# Reading an antibody interface with YuzD

The starting design is an antibody Fv modeled against YuzD, a putative disulfide oxidoreductase from Bacillus subtilis. All structures and binding effects here are computed predictions, not measurements.

Target sequence: MMKPVMLSVYGAENVCASCVNMPTAKDTYEWLEAALKRKYPNQPFEMQYIDIHEPPDNEHAKELAEKIRNDEYFYPLVLVEDKIVGEGNPKLKDVYEEMEKHGYTENR

Starting design: VH: QVQLVQSGAEVKKPGASVKVSCKAFGYDFDEYFMHWVRQAPGQGLEWVGWINLITDKKNYAQKFQGRVTMTRDTSISTAYMELSRLRSDDTAVYYCARSEGTGFSFDIWGQGTMVTVSS VL: DIQMTQSPSSVSASVGDRVTIACRASESIRNYLNWYQQRPGKAPQLLIYAAYRLDSGVPSRFSGSGSGTDFTLTINSLQPEDFATYYCQQGYSGPVTFGGGTKLEIK

Folding the sequences together gives this model.
Amino acid sequence: MMKPVMLSVYGAENVCASCVNMPTAKDTYEWLEAALKRKYPNQPFEMQYIDIHEPPDNEHAKELAEKIRNDEYFYPLVLVEDKIVGEGNPKLKDVYEEMEKHGYTENR
Amino acid sequence: QVQLVQSGAEVKKPGASVKVSCKAFGYDFDEYFMHWVRQAPGQGLEWVGWINLITDKKNYAQKFQGRVTMTRDTSISTAYMELSRLRSDDTAVYYCARSEGTGFSFDIWGQGTMVTVSS
Amino acid sequence: DIQMTQSPSSVSASVGDRVTIACRASESIRNYLNWYQQRPGKAPQLLIYAAYRLDSGVPSRFSGSGSGTDFTLTINSLQPEDFATYYCQQGYSGPVTFGGGTKLEIK
């Protein structure tokens, strides 16, 4: 039985009071979630969204959030497990490639 | 070959509506965002809005709110933009353009649809 | 809205020249800056995304640089097919906005 992979999307909840309907890092999260569910419909995976200003209480997430806040990486930052697969402008092909290294296959 | 093919030129009177279609070939249509961008004759590029083709979420530039509707039909890999209450300054070439995720680089564009609004 | 200012608005150059086009954002857009080429009567074509990454099939004579607010497109050895209008575009914040364009003409 394959262990579900964790995908992490690091971003900021940018609240622009005058900017209605702006694309957000959460739009990236939703886009990836929908794409992966469609690509791998019978192969569960886990996702989390990590606010870089309020990271969860673990050292890896705190370190990455700090690096993004210090402009060492661009967000949204996308990880499959511990591997960065996209920063700023993630590409689905790069995400799919890493998922498939973890045993995921297009349901065909 | 990867491409976007748009519906043909339209001539409309002020107050009418127009619906432009954009059909995708050669790639997985509903893994992308679709944007609409217009260009008035001899002018630069103006963004109209986007539709997330996976989730059907939409965002329109404020100047088009209430006049534009973006839809898609995934069964025929086609996106649509409808613009209502047309006026003469809506005369432009309307392009569809795809992008991946955020960052909105438009790597494939349709050929454009000329919409002329005249009395 | 983030304003994108291109300069120059036009440039006249010869085949083989090196041409530099500037684009400035009114506030930081990090690396969310794209460059397009538009030939007369045609749709724009993506040249560069994420400030410096060449799109597939784009010749290596094109390059992009910059981050934050100041960006540059460079054509290192101008070819006849490069005479077109060039646009920068930010994809960082809605609404998406384009620069006013730079028309590159043969001298």

Numbering is sequential along each chain, not by an antibody scheme. Heavy Asp30 and Glu31 form salt bridges with target Arg38, on a helix whose Trp31 meets heavy Phe33. Heavy Trp50 and Phe104 rest on target Pro23 in a loop, heavy Glu100 pairs with target Lys91, and light CDR1 lies against target Phe74.

Each candidate is built on, and compared with, the parent sequence, meaning the best design so far.

## The target helix and its neighboring loops

Heavy Gly101 to Met, in CDR3, is predicted to strengthen binding greatly. Glycine only grazes target Trp31, whereas methionine lies against target Pro23, Asp27 and Trp31. Heavy Thr102 and Ser105 also gain backbone hydrogen bonds to target Asn89. The flexible, nonpolar side chain probably fills space that glycine leaves empty. This candidate becomes the parent sequence.

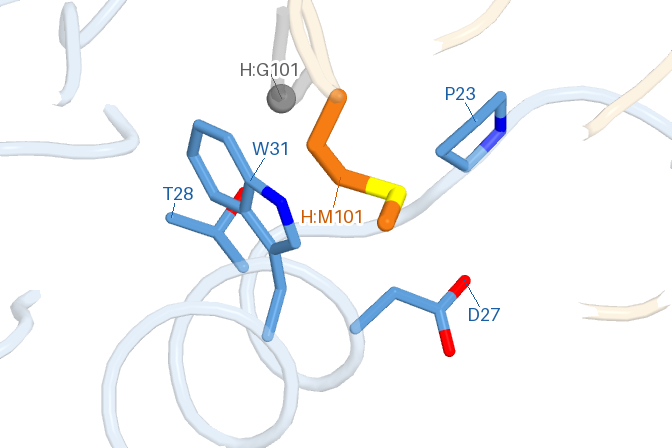
Heavy Gly101 to Met, with the old residue in gray, the new in orange, and target Pro23, Asp27, Thr28 and Trp31 in blue. Dashes in these pictures mark polar contacts in a single prediction; a bond that most other predictions lack is treated as absent in the text.

The predicted outcome of heavy Trp50 to Gln and Lys57 to Ser in CDR2, with light framework Tyr49 to Leu, is a large loss. In the parent, light Tyr49 rests on target Asn89 and Lys91, while the two heavy residues contribute little contact. The candidate cannot be placed reliably on the target, so its contacts offer no explanation.

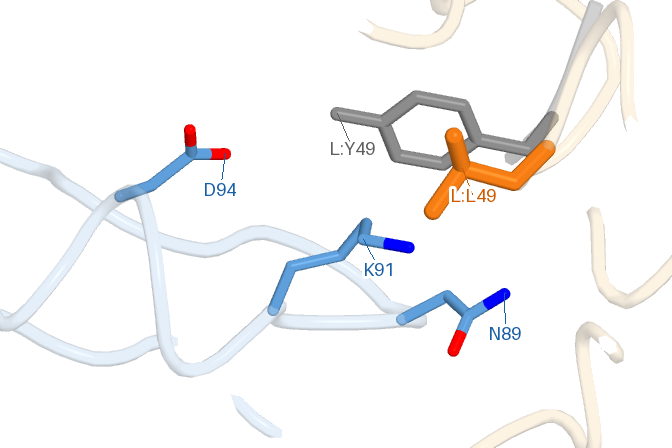
Light Tyr49 to Leu, with target Asn89, Lys91 and Asp94.

Compared with the parent sequence, the candidate carrying heavy Asp30 to Leu in CDR1 loses predicted affinity. Aspartate has no stable contact in this parent, and leucine leans on target Arg38. However, the binder shifts: heavy Asp28 pairs with that arginine, while heavy Glu31 loses its bonds to target Trp31 and Arg38. A new contact can come at the expense of existing ones.

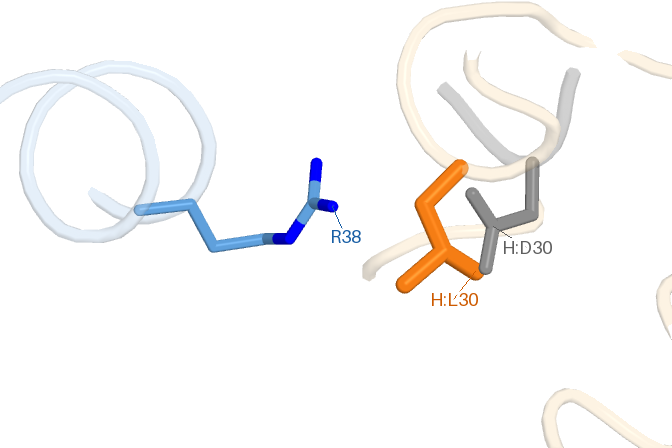
Heavy Asp30 to Leu, with target Arg38.

The candidate with heavy Asn52 to Ile in CDR2 is modeled as probably a worse binder than the parent. Isoleucine reaches target Trp31, where asparagine has no consistent partner. The binder again moves, costing heavy Glu31 the same bonds and separating heavy Tyr32 from target Leu92, which may outweigh the added packing.

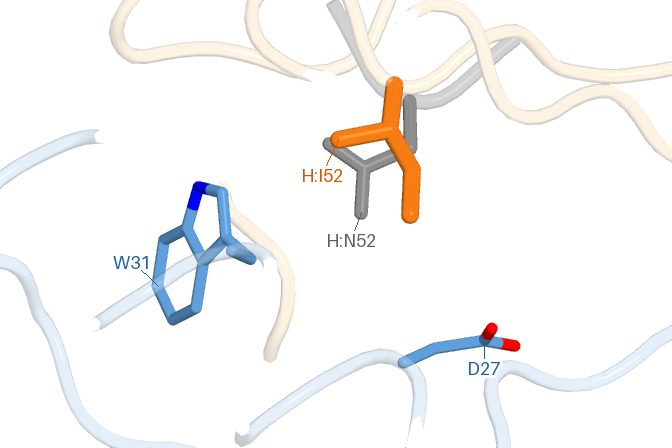
Heavy Asn52 to Ile, with target Asp27 and Trp31 and the old binder overlaid on the new pose.

## The light chain's side of the interface

For light Ser93 to Ala in CDR3, the prediction is that binding worsens sharply. Both side chains touch target Ser18, so the local contact does not explain the drop. Elsewhere, amid some gains, hydrogen bonds disappear between light Arg30 and target Tyr75 and between heavy Ser105 and target Asn89.

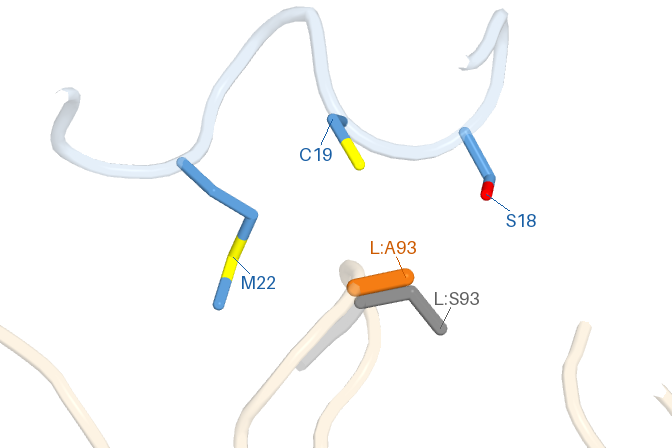
Light Ser93 to Ala, with target Ser18, Cys19 and Met22.

With light Asn34 to Tyr in CDR1, computed binding strength shrinks greatly. Either residue merely brushes target Asn89, but the binder repositions. Heavy Glu100 leaves target Trp31, and heavy Asp28 approaches the like charge of target Glu106. The larger ring may be disturbing the arrangement of the antibody's own loops.

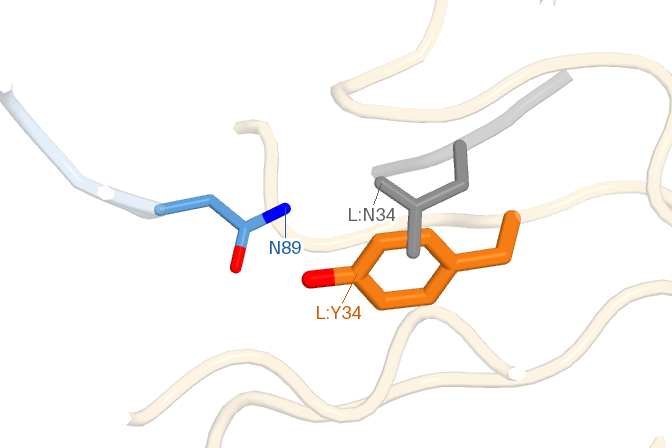
Light Asn34 to Tyr, with target Asn89.

Light Tyr92 to Trp in CDR3 is expected to weaken binding substantially. Tryptophan keeps tyrosine's contacts with target Cys16 and Cys19 and adds target Val15. Yet heavy Glu31 loses its salt bridge to target Arg38, and heavy Thr102 leaves target Pro23. Accommodating the bigger ring may compromise the heavy chain's fit.

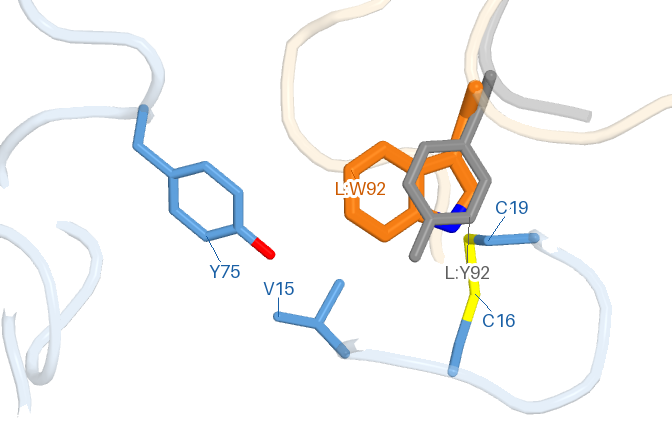
Light Tyr92 to Trp, with target Val15, Cys16, Cys19 and Tyr75.

The modeled result of light Tyr49 to Asn, Arg53 to Lys and Ser56 to Ala, in and beside CDR2, is a large loss. Tyrosine's packing against target Asn89 and Lys91 mostly vanishes, as does serine's faint touch on target Lys93. Lysine keeps arginine's charge but not its salt bridge to target Glu87. Any of these could contribute, and the parent still carries only heavy Met101 as a substitution.

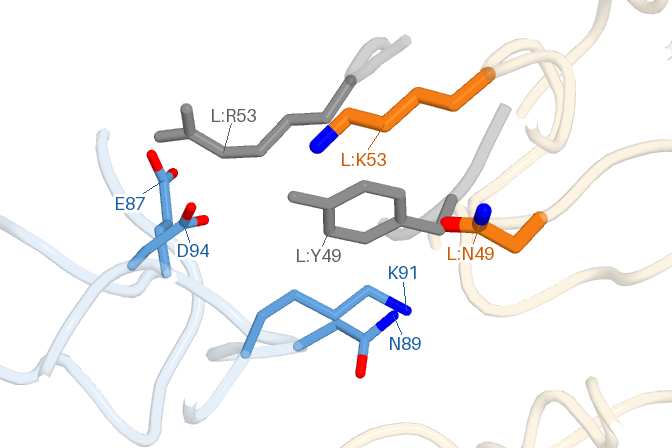
Light Tyr49 to Asn and Arg53 to Lys, with target Glu87, Asn89, Lys91 and Asp94.

## Around target Asn89 and Arg38

Relative to the parent sequence, heavy Thr102 to Ser in CDR3 shows essentially no change in predicted affinity. Serine loses contact with target Pro23 but keeps the packing against target Pro76 and the hydrogen bonds to target Gly88 and Asn89. Threonine's extra methyl group thus seems dispensable, though the substitution is not carried forward.

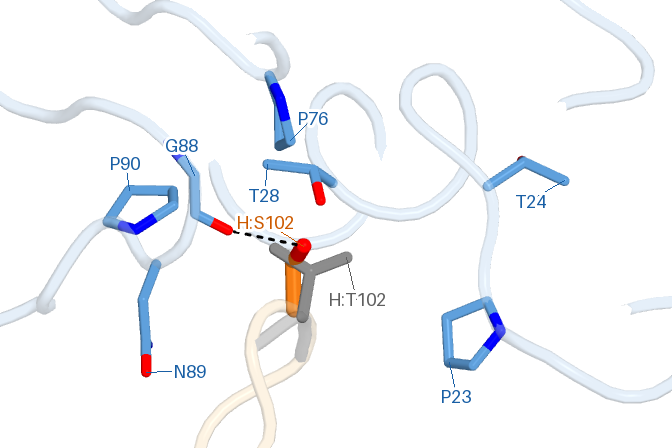
Heavy Thr102 to Ser, with target residues including Pro23, Pro76, Gly88 and Asn89.

The candidate combining heavy Asp30 to Leu, heavy Asn52 to Ile and light CDR2 Tyr52 to Asp is predicted to be a better binder. Leucine meets target Arg38 and isoleucine meets target Trp31, while the light substitution gives up a hydrogen bond to target Glu87. In the shifted pose, heavy Asp28 pairs with target Arg38 and heavy Trp47 reaches target Asn21.

Neither heavy substitution helps alone, and the light one is never isolated, so the credit belongs to the combination. All three enter the parent sequence.

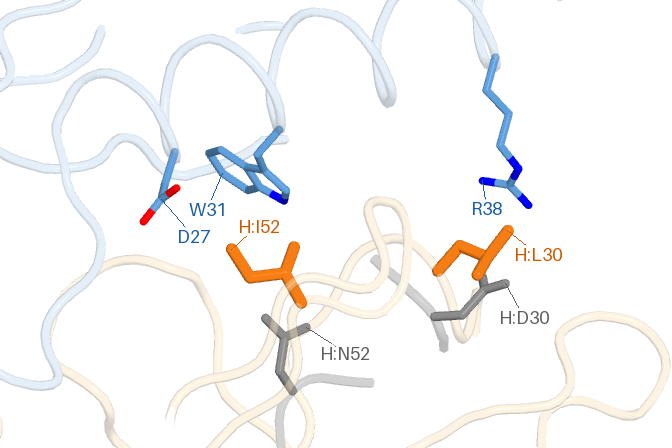
Heavy Asn52 to Ile and Asp30 to Leu, with target Asp27, Trp31 and Arg38.

## The target Asn21 loop and the adjoining helix

For light Gly94 to Thr in CDR3, the computed consequence is that binding worsens. Glycine forms a backbone-to-backbone hydrogen bond with target Val20, which threonine trades for packing against target Met22. Heavy Trp47 and Trp50 also lose contacts with target Asn21. Having no side chain may let glycine seat this loop more favorably.

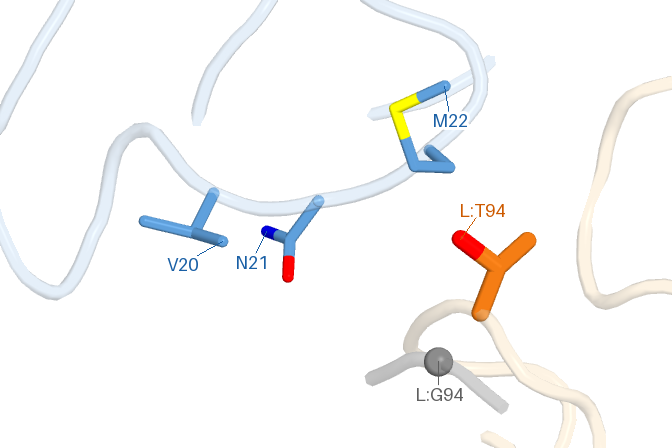
Light Gly94 to Thr, with target Val20, Asn21 and Met22.

With heavy Glu31 to Tyr, heavy Trp50 to Tyr and light CDR3 Pro95 to Tyr, predicted binding strength falls steeply. The heavy tyrosines still touch target Leu92 and Pro23, respectively, but the hydrogen bonds to target Tyr96 and Asn21 are gone. The light tyrosine reaches target Cys19 and Met22, whereas proline only skims the loop, and the binder shifts. Aromatic bulk apparently fails to compensate, though no single substitution can be blamed.

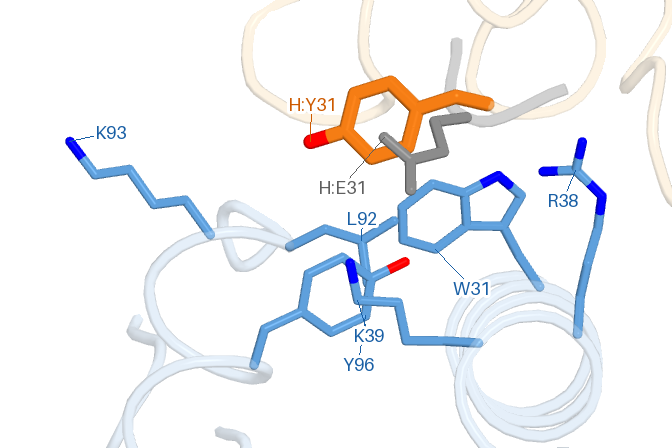
Heavy Glu31 to Tyr, with target residues including Trp31, Arg38, Leu92 and Tyr96.

Against the parent sequence, heavy Lys57 to Asn in CDR2 shows about the same modeled affinity. A salt bridge to target Asp27 gives way to hydrogen bonds with target Asp27 and Glu30. This acidic patch seems to accept a neutral donor as readily as a positive charge. The parent keeps lysine.

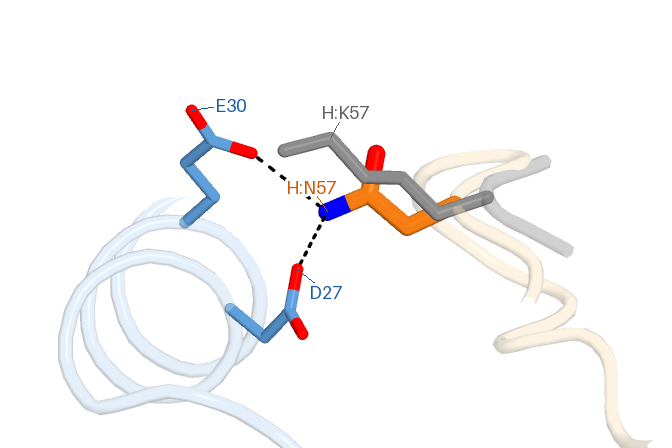
Heavy Lys57 to Asn, with target Asp27 and Glu30.

The light Gly94 to Ser candidate is expected to be a worse binder than the parent. Serine packs and hydrogen-bonds with target Met22, but glycine's bond to target Val20 is lost, along with contacts from heavy Trp47, Trp50 and Asn59 to target Asn21. As with threonine, adding a side chain appears to change how the loop is held.

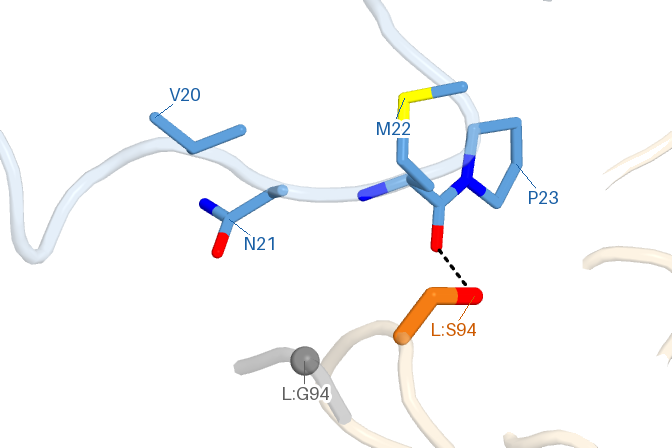
Light Gly94 to Ser, with target Val20, Asn21, Met22 and Pro23.

## The heavy chain at target Pro90 and Pro23

Heavy Thr102 to Lys in CDR3 is predicted to strengthen binding. In this parent, threonine touches target Asn89 and hydrogen-bonds to its backbone. Lysine does both, and adds packing against target Pro90 and a hydrogen bond to the backbone of target Glu87. Its long carbon chain and terminal amine plausibly suit a loop offering carbonyl oxygens. Lysine joins the parent sequence.

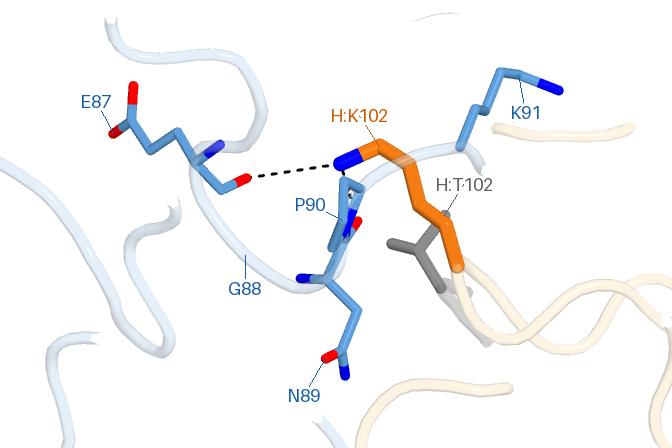
Heavy Thr102 to Lys, with target residues Glu87 through Lys91.

The computed outcome of heavy Trp50 to Ile in CDR2 is a loss of binding strength. Tryptophan rests on target Pro23 and hydrogen-bonds to the backbone of target Asn21, while isoleucine maintains no contact. Heavy Trp47 and Asn59 also lose interactions with that asparagine. Hydrophobicity alone seems unable to replace the indole's reach and hydrogen-bond donor, and tryptophan stays.

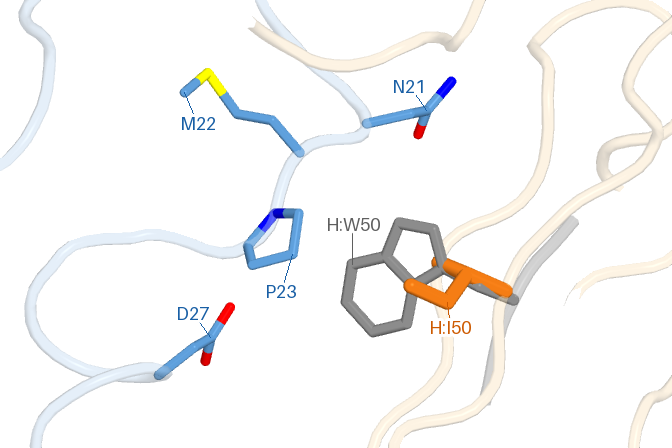
Heavy Trp50 to Ile, with target Asn21, Met22, Pro23 and Asp27.

## The whole interface

The best design carries heavy Asp30 to Leu, Asn52 to Ile, Gly101 to Met and Thr102 to Lys, plus light Tyr52 to Asp. It is predicted to bind far better than the start, with a confidently modeled interface.

Final design: VH: QVQLVQSGAEVKKPGASVKVSCKAFGYDFLEYFMHWVRQAPGQGLEWVGWIILITDKKNYAQKFQGRVTMTRDTSISTAYMELSRLRSDDTAVYYCARSEMKGFSFDIWGQGTMVTVSS VL: DIQMTQSPSSVSASVGDRVTIACRASESIRNYLNWYQQRPGKAPQLLIYAADRLDSGVPSRFSGSGSGTDFTLTINSLQPEDFATYYCQQGYSGPVTFGGGTKLEIK

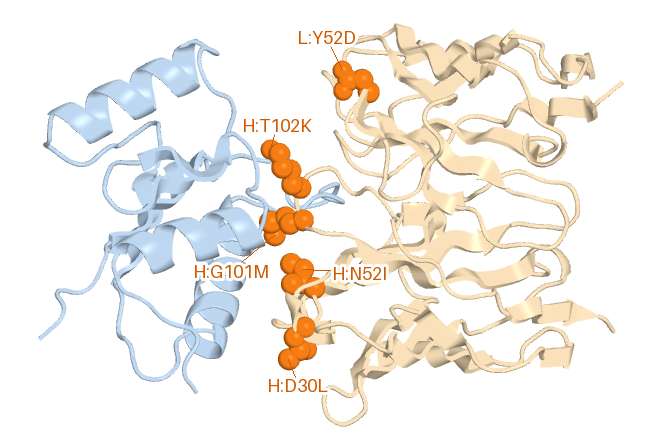
The final complex, with the target in pale blue, the binder in pale orange and side chains that differ from the start as orange spheres.

The predictions favor an interface carried mainly by the heavy chain. The clearest preferences are a flexible, nonpolar methionine at heavy 101, against target Pro23 and Trp31, and a long hydrogen-bond donor at heavy 102, along target Glu87 to Pro90. The target Asn21 loop is best served by tryptophan at heavy 50 and glycine at light 94.

Around this core, acidic heavy Asp28 and Glu100 pair with target Arg38 and Lys91, and heavy Glu31 bonds to target Tyr96. Heavy 57 accepts either lysine or asparagine opposite target Asp27. Nonpolar residues at heavy 30 and 52 are supported only in combination with light Asp52.

The predictions disfavor extra bulk at light 34, 92 and 94, alanine at light 93, and both tested combinations that remove light Tyr49. Above all, they caution against gaining one local contact while displacing established hydrogen bonds and packing elsewhere.